# Reading a nanobody interface through its mutations

The target is an ApeI dehydratase-like domain-containing protein from Desulfobulbaceae.

Target sequence: MTLRHTVSSLATNMVGKICIPEDSPWFNGHFPDEPIFPGIAQIELACDLIADELQVPLQLIRLSRVKFKKIVRPGEILDIRATCGNKENSYTFTIMSEGRETCSGMIILQPSTTTSQSP

Starting nanobody, numbered sequentially along the chain: QVQLVESGGGSVQAGGSLRLSCAASGVTNRIFAQGWFRQAPGKQREFVAAIFRIVGATYYADSVKGRFTITRDNAKNTMYLQMDSLKPEDTAVYYCNAEIRINKFTTRNYWGQGTQVTVSS

Computed backbone of the complex, before any changes:
């Protein structure tokens, strides 16, 4: 992993598109208290995209100002956009589907510590 | 290549406890969600519990809330299902599942081989 240093230096828009397959066992209405694609799953997608784009493992520290505006079903294409905030490890994100915002908010993600400190 | 390996299944009397483990190897830093499903003889496979990798939120089927606890050890890439106050109705093959992002555009789910849990009255 030669890109560990680039996280803070990129300070740019991070974008992605993702589609959860219609045949996914997670999203066929199996979550008893949530819409077919639960709001927290949308937040996990945004976090995962940021971690993948930055090539570092991350953990969630805080959420704020999270809004859910549209129910999302498996098979929809989600456009995810995130930008680095003014503070280190701060991000804002917006998820769009079919031209409409489904979810947006602010997240604090911190690089996860790795094996050099653990058993 | 992703591998999911379950362990911890077995037989127990009603009211007892078991702890299942699911060890993940391969491209685990792209795990979106993972958890447990179960299938009793003659029934459809059903959701039991889920956990998300980065956010850490957990979800449970109504039939197991308050009795089962899902946790994850990120350092070991291992997920656990603590099953307390077991009932004969919990008898099933328990399957570990992970939804993993295979590229920037889609995900795929992966299943373990299953582990038998038998609860006798």
């Amino acid at each position: 992993m030669t890109l560990r240093h680039t996280v803070s230096s990129l300070a740019t828009n991070m974008v992605g598109k993702i589609c959860i397959p219609e045949d996914s066992p997670w999203f066929n209405g199996h979550f008893p208290d949530e819409p077919i694609f639960p709001g927290i799953a949308q937040i996990e997608l945004a976090c995962d995209l940021i971690a993948d784009e930055l090539q570092v493992p991350l953990q969630l520290i805080r959420l704020s100002r999270v809004k859910f505006k549209k129910i999302v079903r498996p098979g929809e294409i989600l456009d995810i956009r995130a930008t680095c905030g003014n503070k280190e490890n701060s991000y804002t994100f917006t998820i769009m589907s079919e031209g409409r915002e489904t979810c947006s908010g602010m997240i604090i993600l911190q690089p996860s510590t790795t094996t050099s400190q653990s058993p | 290549q992703v591998q999911l390996v379950e362990s911890g299944g077995g037989s127990v009397q009603a009211g007892g406890s078991l702890r299942l483990s699911c060890a993940a190897s391969g491209v685990t830093n792209r795990i979106f969600a993972q958890g447990w499903f179960r299938q009793a003889p003659g029934k459809q496979r059903e959701f039991v519990a889920a956990i998300f990798r980065i956010v850490g939120a957990t979800y449970y089927a109504d039939s197991v809330k308050g009795r089962f606890t899902i946790t994850r050890d990120n350092a070991k890439n291992t997920m656990y299902l603590q099953m307390d106050s077991l009932k004969p109705e919990d008898t099933a093959v328990y399957y570990c599942n992970a939804e993993i992002r295979i590229n920037k555009f889609t995900t795929r789910n992966y299943w373990g081989q299953g582990t038998q849990v038998t609860v006798s009255s």

Every structure and every effect on binding described here is computed, not measured.

1. In the starting design, our first reference, I31 of CDR1 grazes the target's E44. I54 of CDR2 rests against target E44, C47, D48 and Q59, and its backbone hydrogen-bonds to E44 and to the backbone of L60. What do I31N and I54R do together? They are predicted to impair binding, and both are dropped. N31 has no lasting contact. R54 gains a salt bridge to D48 and a hydrogen bond to the L58 backbone, but loses Q59 and the L60 bond, while binder V55 leaves target I43. The new bonds may not repay the lost fit, though either mutation could be responsible.

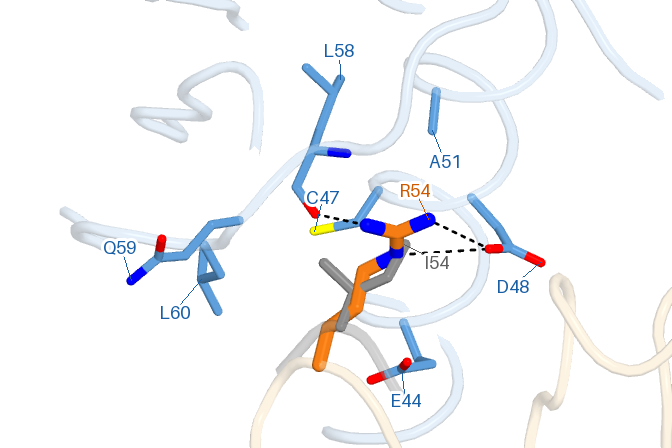
I54R near target E44, D48, L58 and L60, with the old side chain in gray, the new one in orange and target residues in blue. Throughout, dashed lines are the polar contacts of just the one model drawn; the discussion ignores those that don't recur across predictions.

2. F32 of CDR1 lies against the target's F37, A41, E44 and L45. How does F32I compare? The variant is predicted to improve binding and becomes the reference. I32 keeps L45 and picks up D48, giving up the others. A compact, branched hydrophobe probably sits more easily against this target helix than a ring does, even though it touches less.

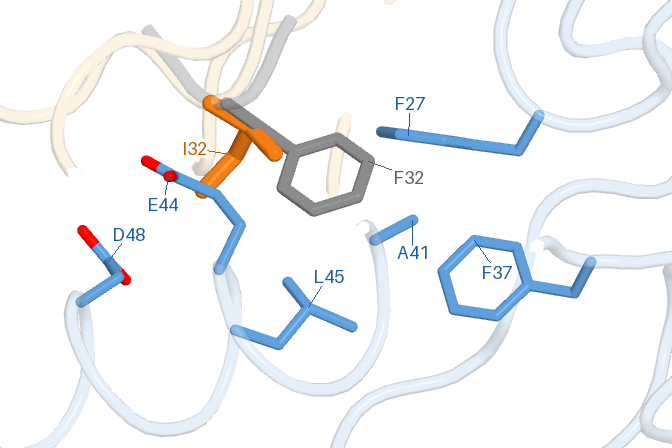
F32I beside target F37, A41, E44, L45 and D48.

3. F52 of CDR2 covers target I40, A41 and E44, while R101 of CDR3 touches target I18 and forms a salt bridge with D48. What follows from F52V with R101F? The pair is predicted to destabilize the complex severely, so the reference stands. V52 touches W26 and E44 but no longer I40 or A41. F101 meets I18, D48, L49 and D52 without a salt bridge. Uncovering a hydrophobic patch and setting a nonpolar ring among carboxylates are both plausible costs, and this variant cannot separate them.

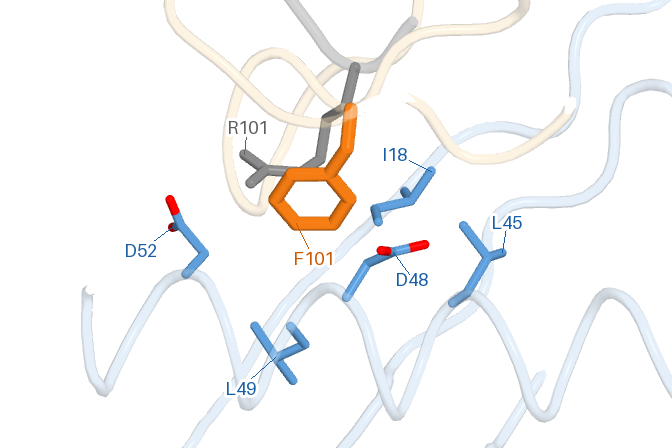
R101F among target I18, D48, L49 and D52.

4. With F52 still over target I40, A41 and E44, and T107 of CDR3 touching target I18, what is the effect of F52Y plus T107L? This combination is predicted to boost binding, and both mutations enter the reference. Y52 keeps the same partners, whereas L107 extends from I18 to P21 and L45. Framework F47 also shifts from target F31 to W26. Better filling of a hydrophobic hollow by leucine is an appealing explanation, but the tyrosine may contribute too.

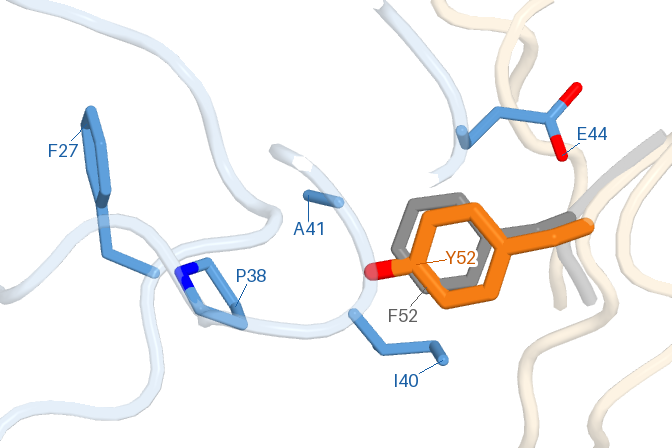
F52Y next to target P38, I40, A41 and E44.

5. Binder I54 still contacts target E44, C47, D48 and Q59, with its backbone bonded to E44 and L60. What does I54K do on its own? It is predicted to diminish binding and is set aside. Like arginine, lysine bonds to the L58 backbone while losing Q59 and the L60 bond. Neighboring binder R53 also loses its salt bridge to D48. The repeated pattern suggests that a long, charged side chain unseats this part of CDR2, despite the acidic residues nearby.

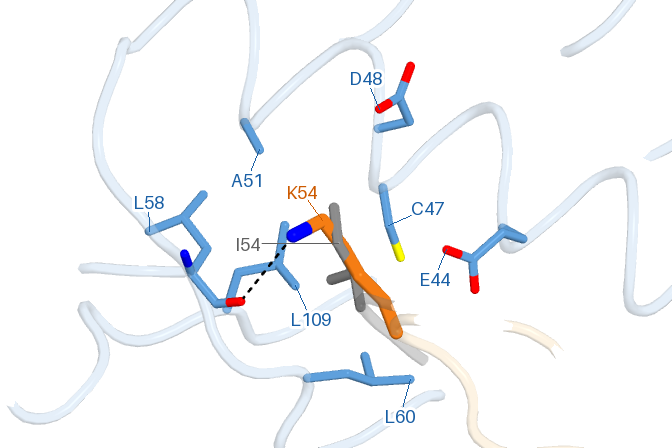
I54K near target E44, C47, D48, L58 and L60.

6. In the current reference, binder R101 touches target I18 and forms salt bridges with D48 and D52. How does R101N fare? The mutation is predicted to stabilize the complex and is carried forward. N101 simply hydrogen-bonds to D48, and R30 of CDR1, which began with a salt bridge to D52, now adds one to D48. The arginines may have been crowding the same acidic patch, so that a small, neutral, polar residue leaves R30 room to engage it.

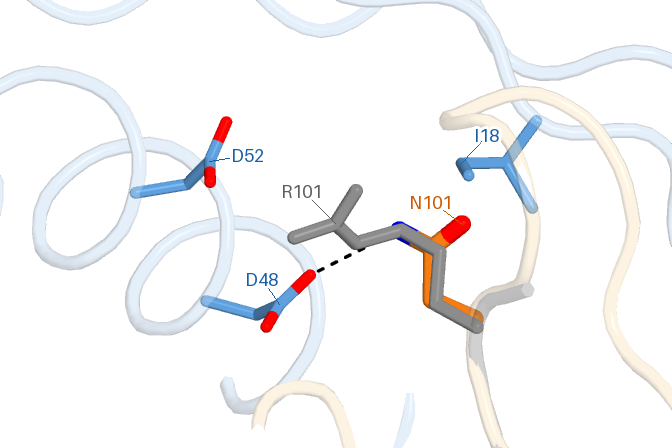
R101N with target I18, D48 and D52.

7. A33 of CDR1 only brushes the target's W26. What comes of A33V? Binding is predicted to improve, and the valine joins the reference. V33 sits firmly against W26, and binder F105 gains contact with target I18. The added methyl groups likely fill a small gap beside the tryptophan ring.

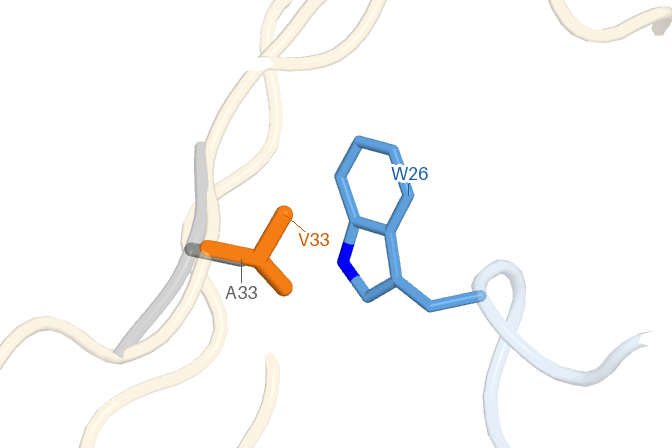
A33V beside target W26.

8. Binder Y52 spans target I40, A41 and E44. What happens with Y52L? Leucine is predicted to impair binding, so tyrosine stays. L52 holds I40 and E44 but misses A41, and binder I54, F105 and L107 each lose some contact as well. Valine also missed A41, which suggests that this site needs the reach and flat face of an aromatic ring.

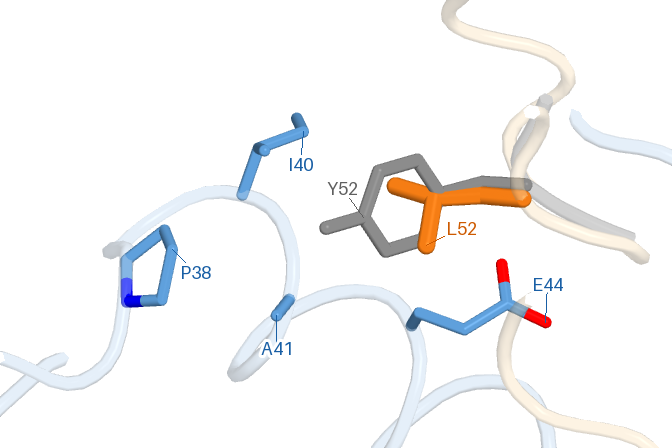
Y52L next to target I40, A41 and E44.

9. N29 of CDR1 has no persistent contact with the target. Does N29D matter? It is predicted to leave binding about the same, and the reference is retained. D29 also stays clear of the target, so the added charge is probably too far from the acidic patch to count.

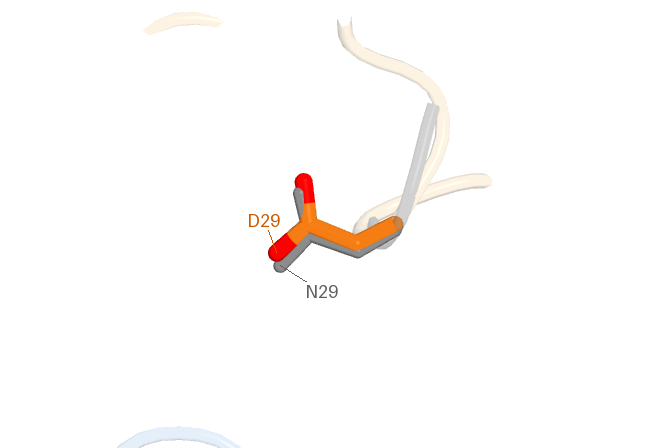
N29D, with no target residue close enough to be drawn.

10. Binder L107 now nestles among the target's I18, P21, F37 and L45. How does its isomer perform in L107I? Predicted binding is essentially unchanged, and leucine remains. I107 keeps I18 and P21 but falls short of F37 and L45. The hollow seems to tolerate a differently shaped aliphatic side chain, even with less contact.

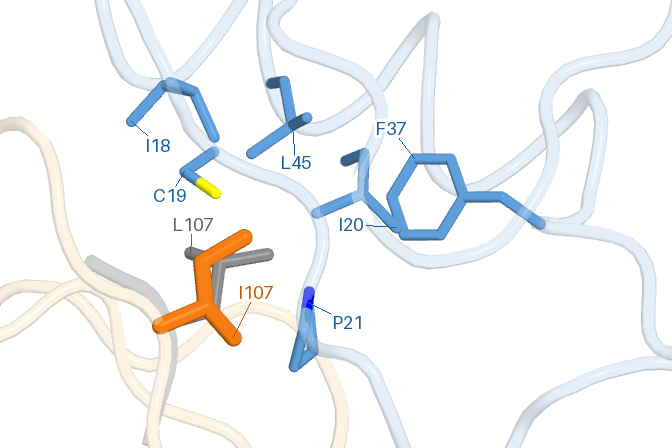
L107I among target I18, P21, F37 and L45.

11. In that same hollow of target I18, P21, F37 and L45, what does L107Y do? It is predicted to destabilize the complex and is not kept. Y107 touches all but L45. Elsewhere in CDR3, K104 loses its salt bridge to target D52 and F105 loses I18. A rigid ring with a polar tip may fit poorly here and nudge the loop out of place.

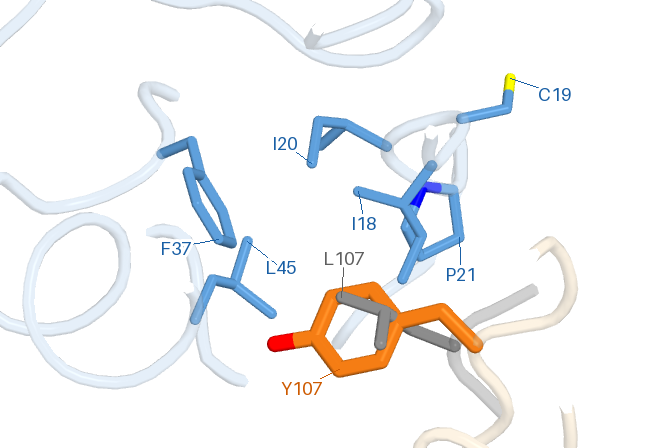
L107Y among target I18, P21, F37 and L45.

12. Binder I32 contacts target E44, L45 and D48, and L107 shares L45 from its hydrophobic hollow. What results from I32F with L107R? Together they are predicted to diminish binding sharply, and neither is adopted. F32 trades D48 for A41, R107 merely skims I18 and L45, and the salt bridge from binder K104 to D52 disappears. Phenylalanine was already the poorer choice at 32, and a charge is probably unwelcome in the hollow, but their shares of the loss are unknown.

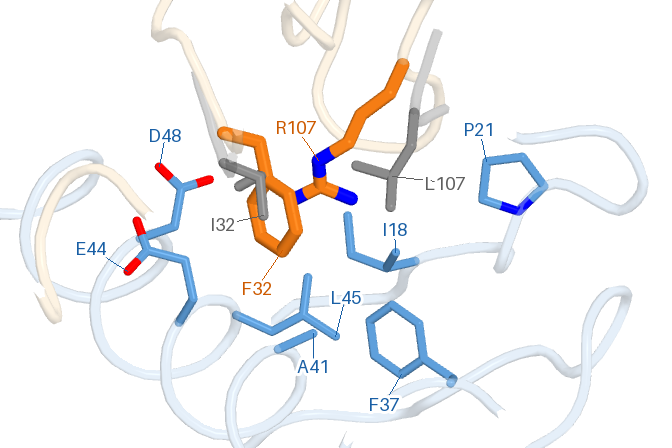
L107R and I32F with target I18, P21, F37, A41, E44, L45 and D48.

13. N97 of CDR3 touches the target's W26 and hydrogen-bonds to it. What is the effect of N97S? Little change in binding is predicted, so asparagine stays. S97 keeps the contact without the hydrogen bond. That bond may be worth little, perhaps because water can replace it.

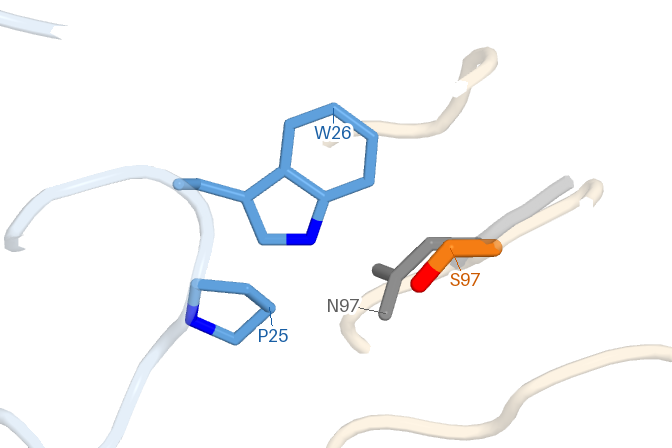
N97S near target P25 and W26.

14. Binder Q34 lies at the fringe of target W26, and L107 sits against target I18, P21, F37 and L45. How do Q34T and L107M compare with the reference? They are predicted to make no appreciable difference and are not retained. T34 remains marginal. M107 keeps leucine's partners and adds I20, but binder F105 loses I18 and N109 loses its hydrogen bond to W26. Flexible, nonpolar methionine appears acceptable, although opposing effects of the two mutations could be canceling.

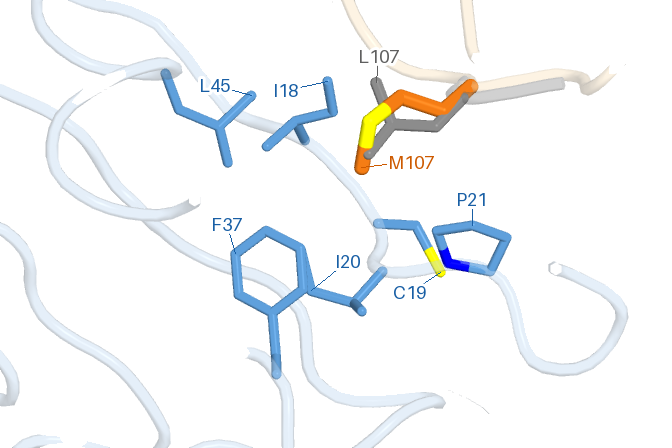
L107M among target I18, I20, P21, F37 and L45.

15. Binder Y52 covers target I40, A41 and E44. F105 of CDR3 lies along target K17, I18, C19 and I77, pairing its backbone with that of C19. What do Y52K and F105W do? They are predicted to impair binding drastically, and the reference holds. The modelled nanobody has no reliable placement on the target, so there are no new contacts to interpret. Losing the ring at 52 could contribute, as with leucine, but the tryptophan's role is unresolved.

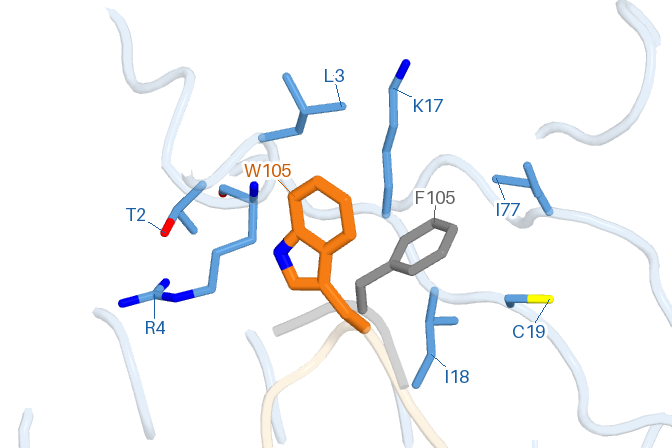
F105W near target K17, I18, C19 and I77.

16. Binder R30 forms salt bridges with target D48 and D52, while T58 of CDR2 makes no regular contact. What about R30I with T58W? The variant is predicted to destabilize the complex and is discarded. I30 still touches both aspartates but cannot balance their charge, and binder N101 loses its hydrogen bond to D48. W58 stays off the target. The missing salt bridges are the likelier cause, though an indirect effect of tryptophan is possible.

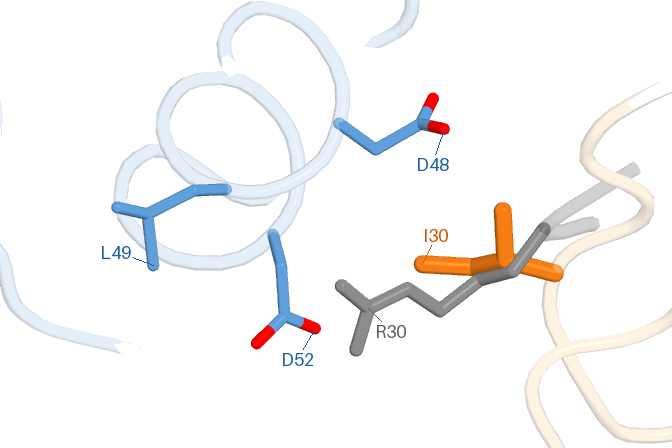
R30I beside target D48, L49 and D52.

17. Binder I32 sits against target L45 and the acidic E44 and D48. How does I32R turn out? Arginine is predicted to diminish binding, so isoleucine is kept. R32 forms no salt bridge and touches only the target's F37, while binder L107 loses both that residue and L45. As with phenylalanine, the side chain may be too large, and here it seems to intrude on the neighboring hydrophobic contact.

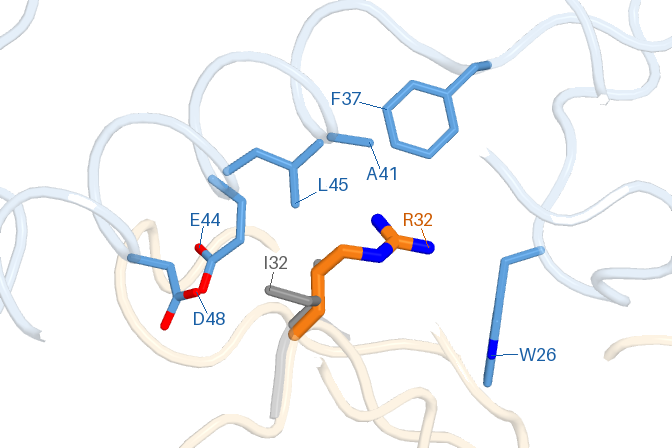
I32R near target F37, E44, L45 and D48.

18. Y59 of CDR2 leans on the target's I40. What does Y59L change? It is predicted to have little effect on binding, and the reference is unchanged. L59 makes no sustained contact. Since binder Y52 and V55 also cover I40 in the reference, this contact is probably dispensable.

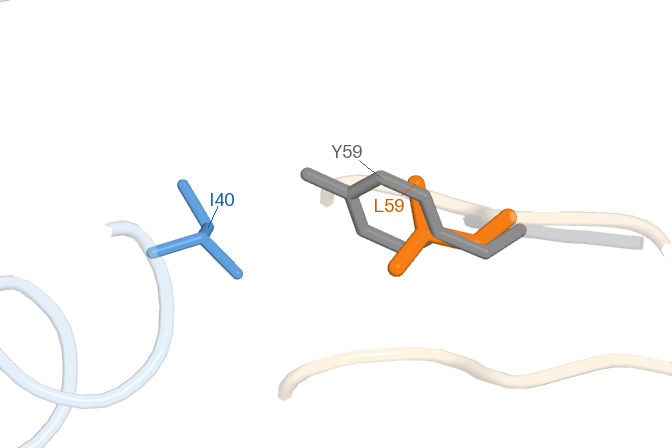
Y59L near target I40.

The best design overall is the reference established by variant 7, carrying F32I, A33V, F52Y, R101N and T107L. It is predicted to bind far better than the starting design, and its interface is modelled with confidence.

Final sequence: QVQLVESGGGSVQAGGSLRLSCAASGVTNRIIVQGWFRQAPGKQREFVAAIYRIVGATYYADSVKGRFTITRDNAKNTMYLQMDSLKPEDTAVYYCNAEININKFTLRNYWGQGTQVTVSS

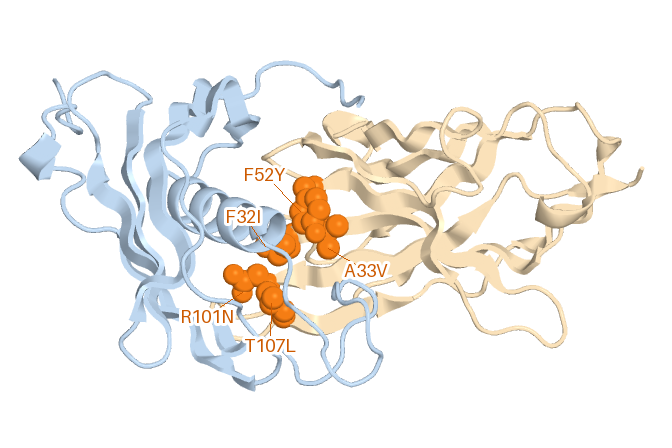
The whole final complex, with the target in pale blue, the binder in pale orange and side chains that differ from the start as orange spheres.

Along the target helix that includes I40, A41, E44 and L45, the predictions favor close-fitting, uncharged side chains: a compact isoleucine at binder position 32, an aromatic ring at 52, and isoleucine at 54, whose backbone pairs with target L60. They favor valine at 33 against target W26, and a medium-sized nonpolar residue such as leucine, isoleucine or methionine at 107, in the hollow by target I18 and P21.

At the target's acidic D48 and D52, the favored arrangement is arginine at binder position 30 with a small polar asparagine at 101. Binder V55, F105 and the residues around target P25 and W26 complete the modelled interface, though most were never tested alone. Positions 29, 59 and 97 tolerate the substitutions tried.

The predictions argue against long, positively charged side chains at 32 and 54, aliphatic replacements at 52, and a large ring at 32 or 107. With less certainty, because these came in pairs, they also disfavor a charge at 52 or 107 and nonpolar residues at 30 or 101. An acidic neighbor on this target is not enough reason to add a positive charge, since fit appears to matter more.